Shaping a nanobody against UPF0225 protein E2I14_16750

The target is UPF0225 protein E2I14_16750, or possibly one domain of it: MAKSNQALDCPCGTGKKFEQCCGVYLSGQELAPNALALMRSRYTAYVMEDQAYLQKTWHASTRPAVQLDQQESCKWLGLTIVAQQQDAQHGTVEFIAKYKVNGRAQRLHEKSNFVLEDGAWLYVDGVFPDQ

The starting binder is a nanobody of 125 residues: DVQLVESGGGLVQPGGSLRLSCAASGRTSSINAMGWFRQAPGKEREFVVAISRSGSTDDAVSLEGRFTISRDNAKNTVYLQINSLRPEDTAVYYCASSSLPLQFFASGRYPADYWGQGTLVTVSS

Predicted structure:
């Protein structure tokens, strides 16, 4: 028998259960402690369609000038961390996220930039090595 | 491969309206988001509006709703209705398409897969 959502493996791929992984960040119980944790939590927020978390964790200088509350559904197929680097105030995470939309599997390969401001890690922007 | 062909550009008066078309051909089954960007002389290309295959839309907040997009999935064509034209809307308008979910494409931070050659809209001053 399938268990409740509390027994769900975290979508971010750490091997931990959701409630003991990204769930503590999405709930607001804790802030992500580094860029990698923030990136994984943002991936999980896309999987869970948690728009408030995505907005809250996006740096204001780069937050899209469109309304992101109109989310198109897609099926997320997994996350792979390729590389990561961090110092006290800046971080990068290179990842591949696989997804399916309109019946076709695709991948997003991004090197994302993160900054620490006022005690919170924030997503800024990224570059796309496959482009 | 996907080809995008824009049409409908031209010279218009301030306060007028214009309708642009973008027809997609080739391997269009991978297309999800289609939309419009524009580039005024001396400026960077900027996002205008996009629509997904399901009909969800996003537009640039700075354009105050003057730009309306619609899609005919059977024809793989999108239409851009531009109302209350201003001289600052003078630009080359580019159609673009992507396999990405709408929210990524419309964010302006993710590259499009294919681009049209552009169609010029000139609003007389």
């Amino acid at each position: 028998m399938a268990k409740s959502n509390q027994a769900l493996d975290c979508p971010c791929g750490t091997g931990k259960k959701f409630e003991q992984c990204c769930g503590v960040y999405l709930s607001g119980q804790e802030l992500a402690p580094n860029a990698l944790a923030l990136m994984r939590s943002r991936y999980t927020a896309y999987v869970m369609e948690d728009q408030a978390y995505l907005q809250k964790t996006w740096h204001a200088s780069t937050r899209p000038a469109v309304q992101l509350d109109q989310q198109e559904s897609c099926k997320w197929l997994g996350l792979t961390i390729v590389a990561q680097q961090q110092d006290a105030q800046h971080g990068t995470v290179e990842f591949i996220a696989k997804y399916k939309v309109n019946g076709r599997a695709q991948r997003l390969h991004e090197k994302s930039n993160f900054v620490l401001e006022d005690g919170a890690w924030l997503y800024v922007d990224g570059v796309f090595p496959d482009q | 491969d996907v080809q995008l062909v824009e049409s409908g550009g031209g010279l218009v008066q301030p306060g007028g309206s214009l309708r642009l078309s973008c027809a997609a051909s080739g391997r269009t089954s991978s297309i999800n988001a289609m939309g419009w960007f524009r580039q005024a002389p001396g400026k960077e290309r900027e996002f205008v509006v996009a629509i997904s295959r399901s009909g969800s839309t996003d537009d640039a907040v700075s354009l105050e709703g003057r730009f309306t997009i619609s899609r005919d999935n059977a024809k793989n064509t999108v239409y851009l209705q531009i109302n209350s034209l201003r001289p600052e809307d003078t630009a080359v308008y580019y159609c673009a398409s992507s396999s990405l979910p709408l929210q990524f494409f419309a964010s302006g931070r993710y590259p499009a897969d294919y681009w049209g050659q552009g169609t010029l809209v000139t609003v007389s001053s």

The site combines a helical patch around target Tyr46, strands bearing Tyr99, Leu108 and Glu110, and loops, notably the one running from Thr62 to Trp76. The binder's CDR3 makes most of the contacts, helped by CDR1, CDR2 and the framework. Numbering is sequential along each chain and follows no antibody scheme.

All structures and binding effects here are computed, and none is measured. Mutations are always in the binder, and each mutant is compared with the parent, the best design so far.

We begin with Ser29Ala/Gln103Leu. In CDR1, Ser29 hydrogen-bonds to target Arg104, while in CDR3, Gln103 lies against target Gln71 and bonds to the backbone of Glu72. This mutant should bind more avidly, and it becomes the parent. Ala29 rests on target Arg104 and bonds through its backbone to Asn102. Leu103 settles among target Tyr46, Trp58 and Leu68. Filling that hydrophobic pocket is a plausible source of the gain, though the two mutations are not tested apart.

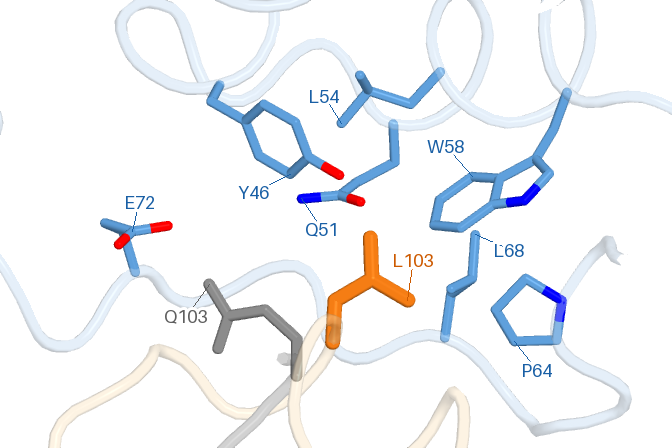
Gln103Leu near target Tyr46, Trp58 and Leu68, with the old side chain gray, the new one orange and target residues blue. Dashes in these pictures mark polar contacts in a single prediction; the description keeps to bonds found in a majority of the models.

Leu103Val/Ser107Ile alters the leucine in that pocket and a CDR3 serine touching target Pro64. Its predicted affinity is severely compromised, and no reliable pose emerges. Valine may be too short for the pocket, or isoleucine too bulky beside the proline.

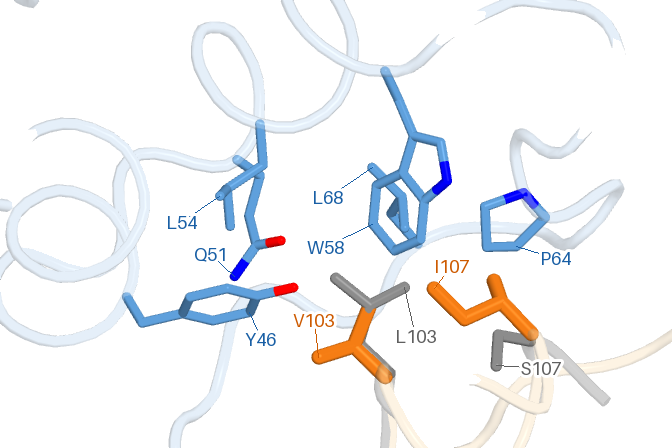
Leu103Val/Ser107Ile overlaid on the parent's pose, near target Tyr46, Trp58, Pro64 and Leu68.

In CDR3, Ser99 hydrogen-bonds to target Tyr99 and touches Gln106, and binder Pro111 lies against target Phe128 and Gln131. If we introduce Ser99Pro/Pro111Gly, we expect much looser binding. The complex cannot be modelled with confidence. Proline restricts a backbone and glycine frees it, so either change could distort the loop.

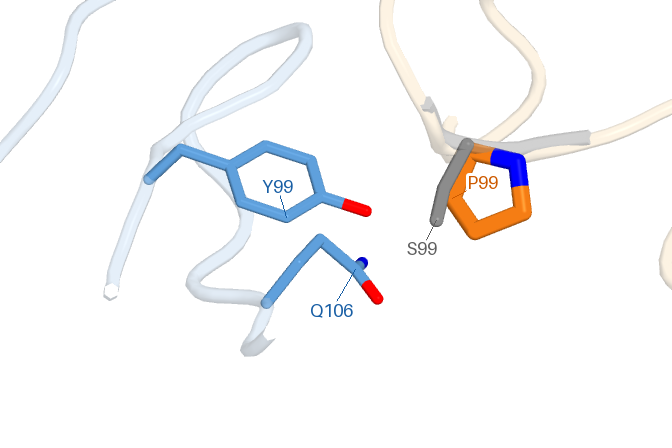
Ser99Pro overlaid on the parent's pose, beside target Tyr99 and Gln106.

Asn32Asp changes a CDR1 residue that bonds to target Ser73 and contacts Val101. Introducing it sharply lowers predicted affinity and leaves the pose uncertain. The shape hardly changes, but a hydrogen-bond donor gives way to a negative charge, which probably sits poorly near target Glu72.

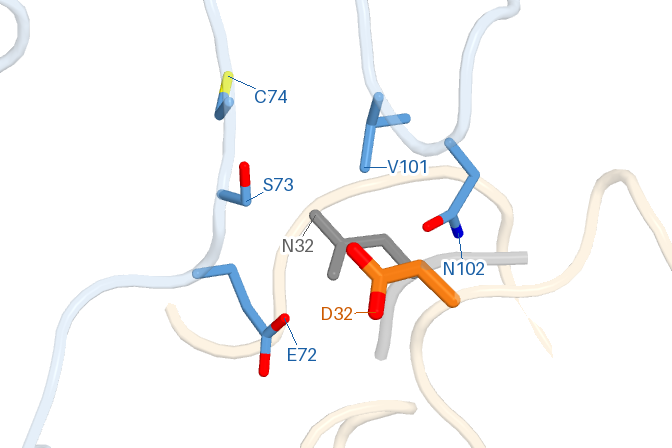
Asn32Asp with target Glu72, Ser73, Val101 and Asn102.

Ser52Phe/Ser54Asp moves to CDR2, where Ser52 has no lasting target contact and Ser54 only grazes target Gln71 and Ser73. Relative to the parent, it probably binds far worse, and no convincing pose is found. Lost contacts can hardly explain this. The ring may lack room, or the aspartate may be repelled by target Asp69 and Glu72.

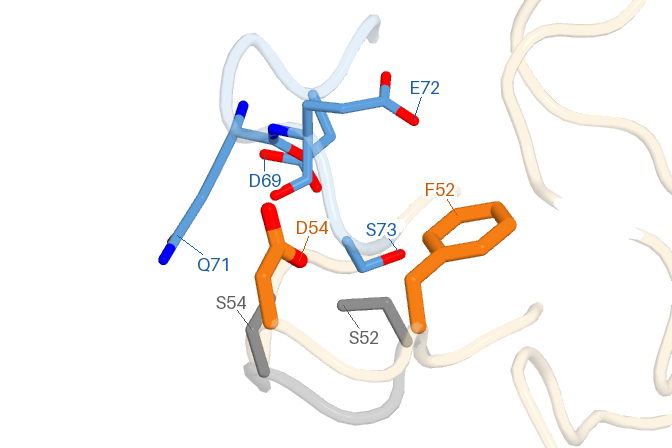
Ser52Phe/Ser54Asp overlaid on the parent's pose, near target Asp69, Gln71, Glu72 and Ser73.

Ser56Ala/Leu103Ile pairs a CDR2 serine that brushes target Gln71 with the pocket leucine. Versus the parent, it is predicted to bind much worse. Ala56 touches target Glu72, but Ile103 keeps only Tyr46, losing Trp58 and Leu68. Isoleucine, like valine, branches close to the backbone and may fit the pocket badly, although Ser56Ala could share the blame.

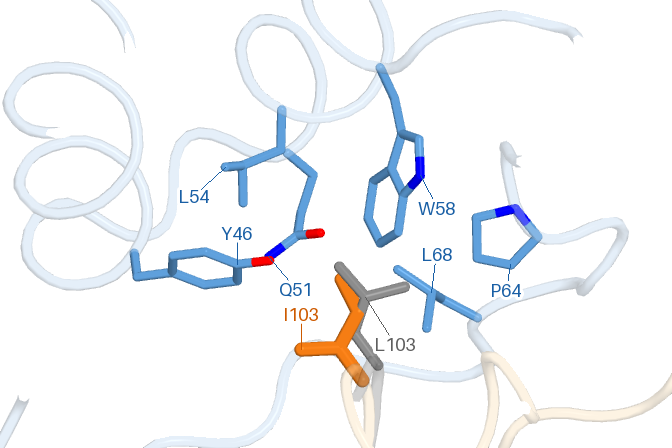
Leu103Ile with target Tyr46, Trp58 and Leu68.

Leu102Thr/Arg109Lys concerns two CDR3 residues. Leu102 makes no persistent target contact in this parent, and Arg109 leans on target Thr62. The mutant should bind far less avidly, and its placement is unreliable. The contacts offer little explanation, but either residue might help hold the loop in shape.

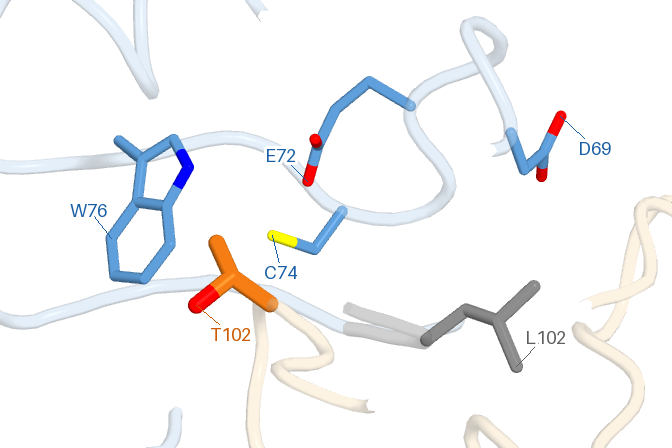
Leu102Thr overlaid on the parent's pose, near target Asp69, Glu72, Cys74 and Trp76.

Next is Arg53Ser/Tyr110Phe. Arg53 in CDR2 touches target Asn102. Tyr110 in CDR3 lies on target Leu108, Glu110 and Phe128, and hydrogen-bonds to Glu110 and Tyr123. Predicted affinity is heavily compromised. The binder shifts, with Ser53 bonding to target Glu72 and Phe110 left with only a backbone bond to Gln131. Framework contacts are lost, and binder Arg27 approaches the like charge of target Arg104. The missing tyrosine hydroxyl is a likely cause, though Arg53Ser may contribute.

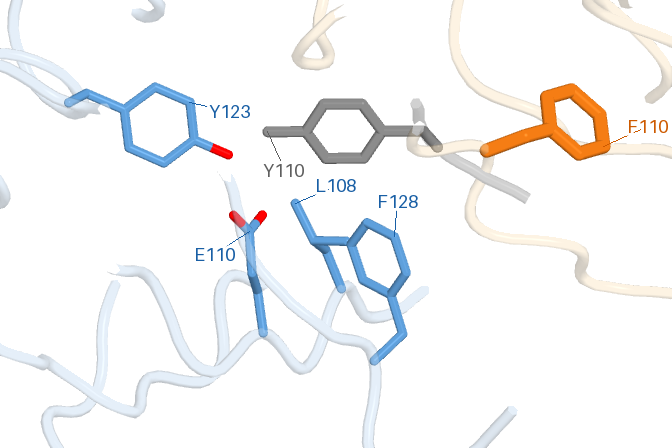
Tyr110Phe with target Leu108, Glu110, Tyr123 and Phe128.

Binder Leu100 rests on target Tyr99 and Leu108, while binder Leu102 has no stable partner. With Leu100Ile/Leu102Phe, we expect far looser binding. No trustworthy pose results. Both replacements are hydrophobic, which suggests that shape matters in this stretch of CDR3.

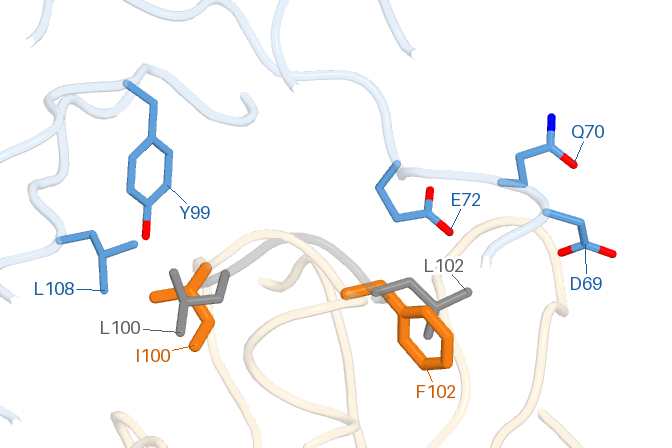
Leu100Ile/Leu102Phe near target Asp69, Glu72, Tyr99 and Leu108.

In Asp58Tyr/Phe104Leu, the CDR2 aspartate starts against target Val66 and Leu68, and the CDR3 phenylalanine against target Tyr46, Trp76 and Leu108. Introducing the pair raises predicted affinity, and this mutant becomes the parent. Tyr58 spreads along target Val66, Gln67 and Leu68 and hydrogen-bonds to Gln51. Leu104 retains only target Tyr46, and binder Leu100 loses its packing. A ring probably suits the largely nonpolar strip better than a carboxylate does, but neither mutation is isolated.

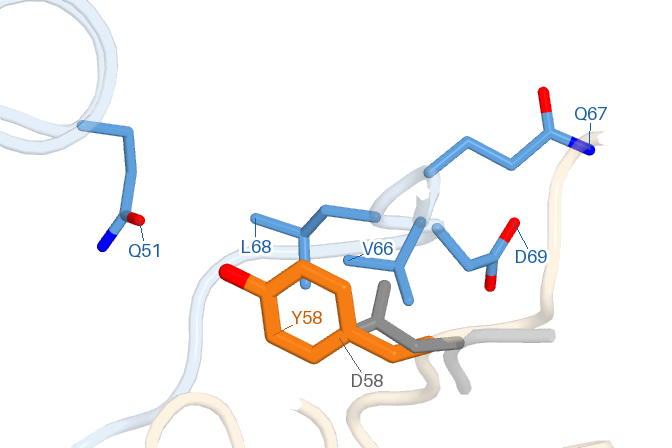
Asp58Tyr with target Gln51, Val66, Gln67 and Leu68.

Pro101Ala/Ala106Asn replaces a CDR3 proline lying against target Trp76 and Tyr99, and an alanine that just reaches target Val66. This mutant probably binds much worse than the parent, and its pose is undetermined. Alanine may give up the proline's fit and rigidity, or asparagine may be too large or polar beside the valine.

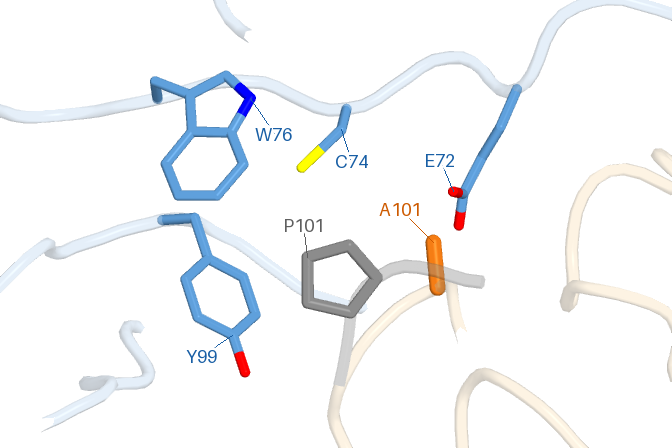
Pro101Ala overlaid on the parent's pose, near target Cys74, Trp76 and Tyr99.

Tyr110Asn changes only the tyrosine that covers target Leu108 and Phe128 and bonds to Glu110 and Tyr123. It is computed to bind far worse than the parent. Asn110 touches just target Phe128, and binder Ala29 loses its contacts too. Taken with the phenylalanine mutant, this suggests that the site needs both the ring and its hydroxyl.

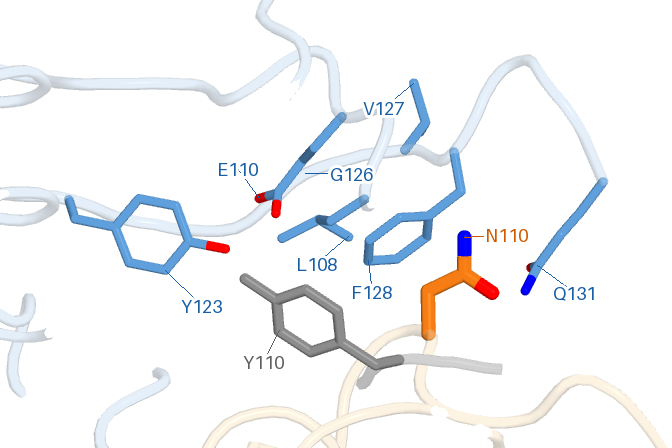
Tyr110Asn with target Leu108, Glu110, Tyr123 and Phe128.

Leu103His returns to the pocket, where the leucine now touches target Tyr46 and Trp58. This binder should hold the target much less avidly. His103 keeps Tyr46 but loses Trp58, and binder Ser56 lets go of target Gln71 and Glu72. A flat, polar ring seems a poor substitute here, and this time no second mutation clouds the comparison.

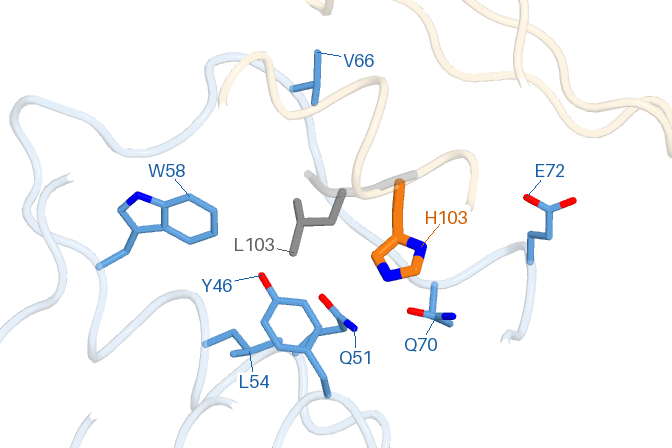
Leu103His with target Tyr46, Leu54 and Trp58.

Thr57Ala alters a CDR2 residue whose backbone bonds to that of target Asp69. Predicted affinity is greatly improved, and the mutant becomes the parent. Ala57 merely skims target Gln70, and the backbone bond disappears, as does one between binder Asp59 and target Gln67. Elsewhere, binder Ser30 and Ser99 gain hydrogen bonds to target Gln106 and Tyr99 respectively, and Leu103 reaches target Pro64. The local contacts do not explain the gain. Perhaps the smaller side chain lets the whole binder settle better.

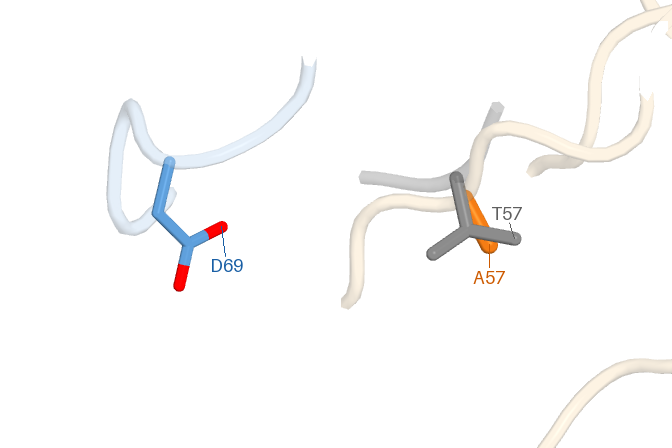
Thr57Ala beside target Asp69.

Ser30Gln/Pro101Met changes the CDR1 serine bonded to target Gln106 and the proline against target Trp76 and Tyr99. We expect much looser binding from this mutant. Gln30 loses the bond and barely meets target Arg104. Met101 keeps the proline's partners and adds target Cys74 and a backbone bond to Tyr99. These extra contacts may fail to repay the loss of rigidity or of the serine's bond.

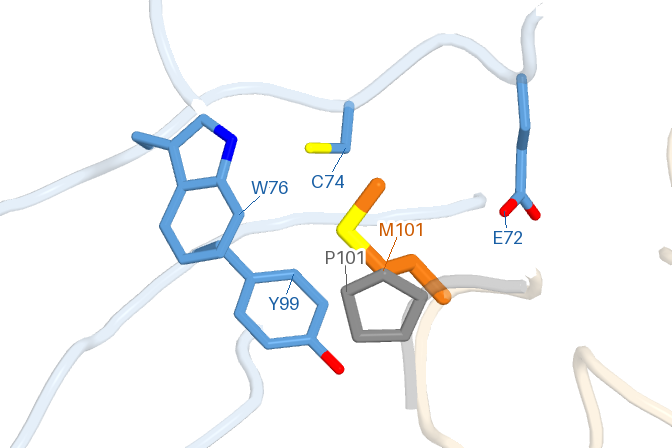
Pro101Met with target Cys74, Trp76 and Tyr99.

The best design overall carries Ser29Ala/Thr57Ala/Asp58Tyr/Gln103Leu/Phe104Leu. It is predicted to bind far better than the starting nanobody, with a confidently modelled interface.

Its sequence is: DVQLVESGGGLVQPGGSLRLSCAASGRTASINAMGWFRQAPGKEREFVVAISRSGSAYDAVSLEGRFTISRDNAKNTVYLQINSLRPEDTAVYYCASSSLPLLLFASGRYPADYWGQGTLVTVSS

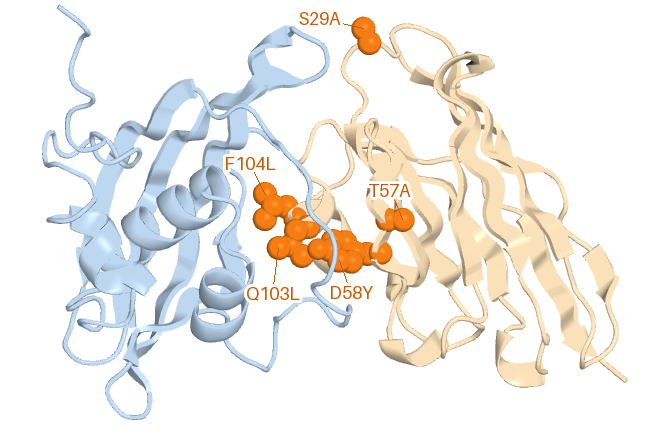
The final complex, with the target pale blue, the binder pale orange and side chains that differ from the start as orange spheres.

What does this target want? The predictions favor leucine at binder position 103, in the hydrophobic pocket around target Trp58 and Leu68, and tyrosine at 110, with its ring on target Leu108 and Phe128 and its hydroxyl toward Glu110 and Tyr123. They favor a small alanine at 57 and a neutral asparagine at 32, near target Glu72. From paired mutations, and so less certainly, they favor tyrosine at 58 along target Val66 to Leu68, and proline at 101 against target Trp76 and Tyr99.

They argue against negative charge near target Glu72, against polar or beta-branched residues at binder position 103, and against moving CDR3's prolines. They also advise caution with lightly engaged residues such as binder Ser52 and Leu102, since having few contacts does not make a position free to change.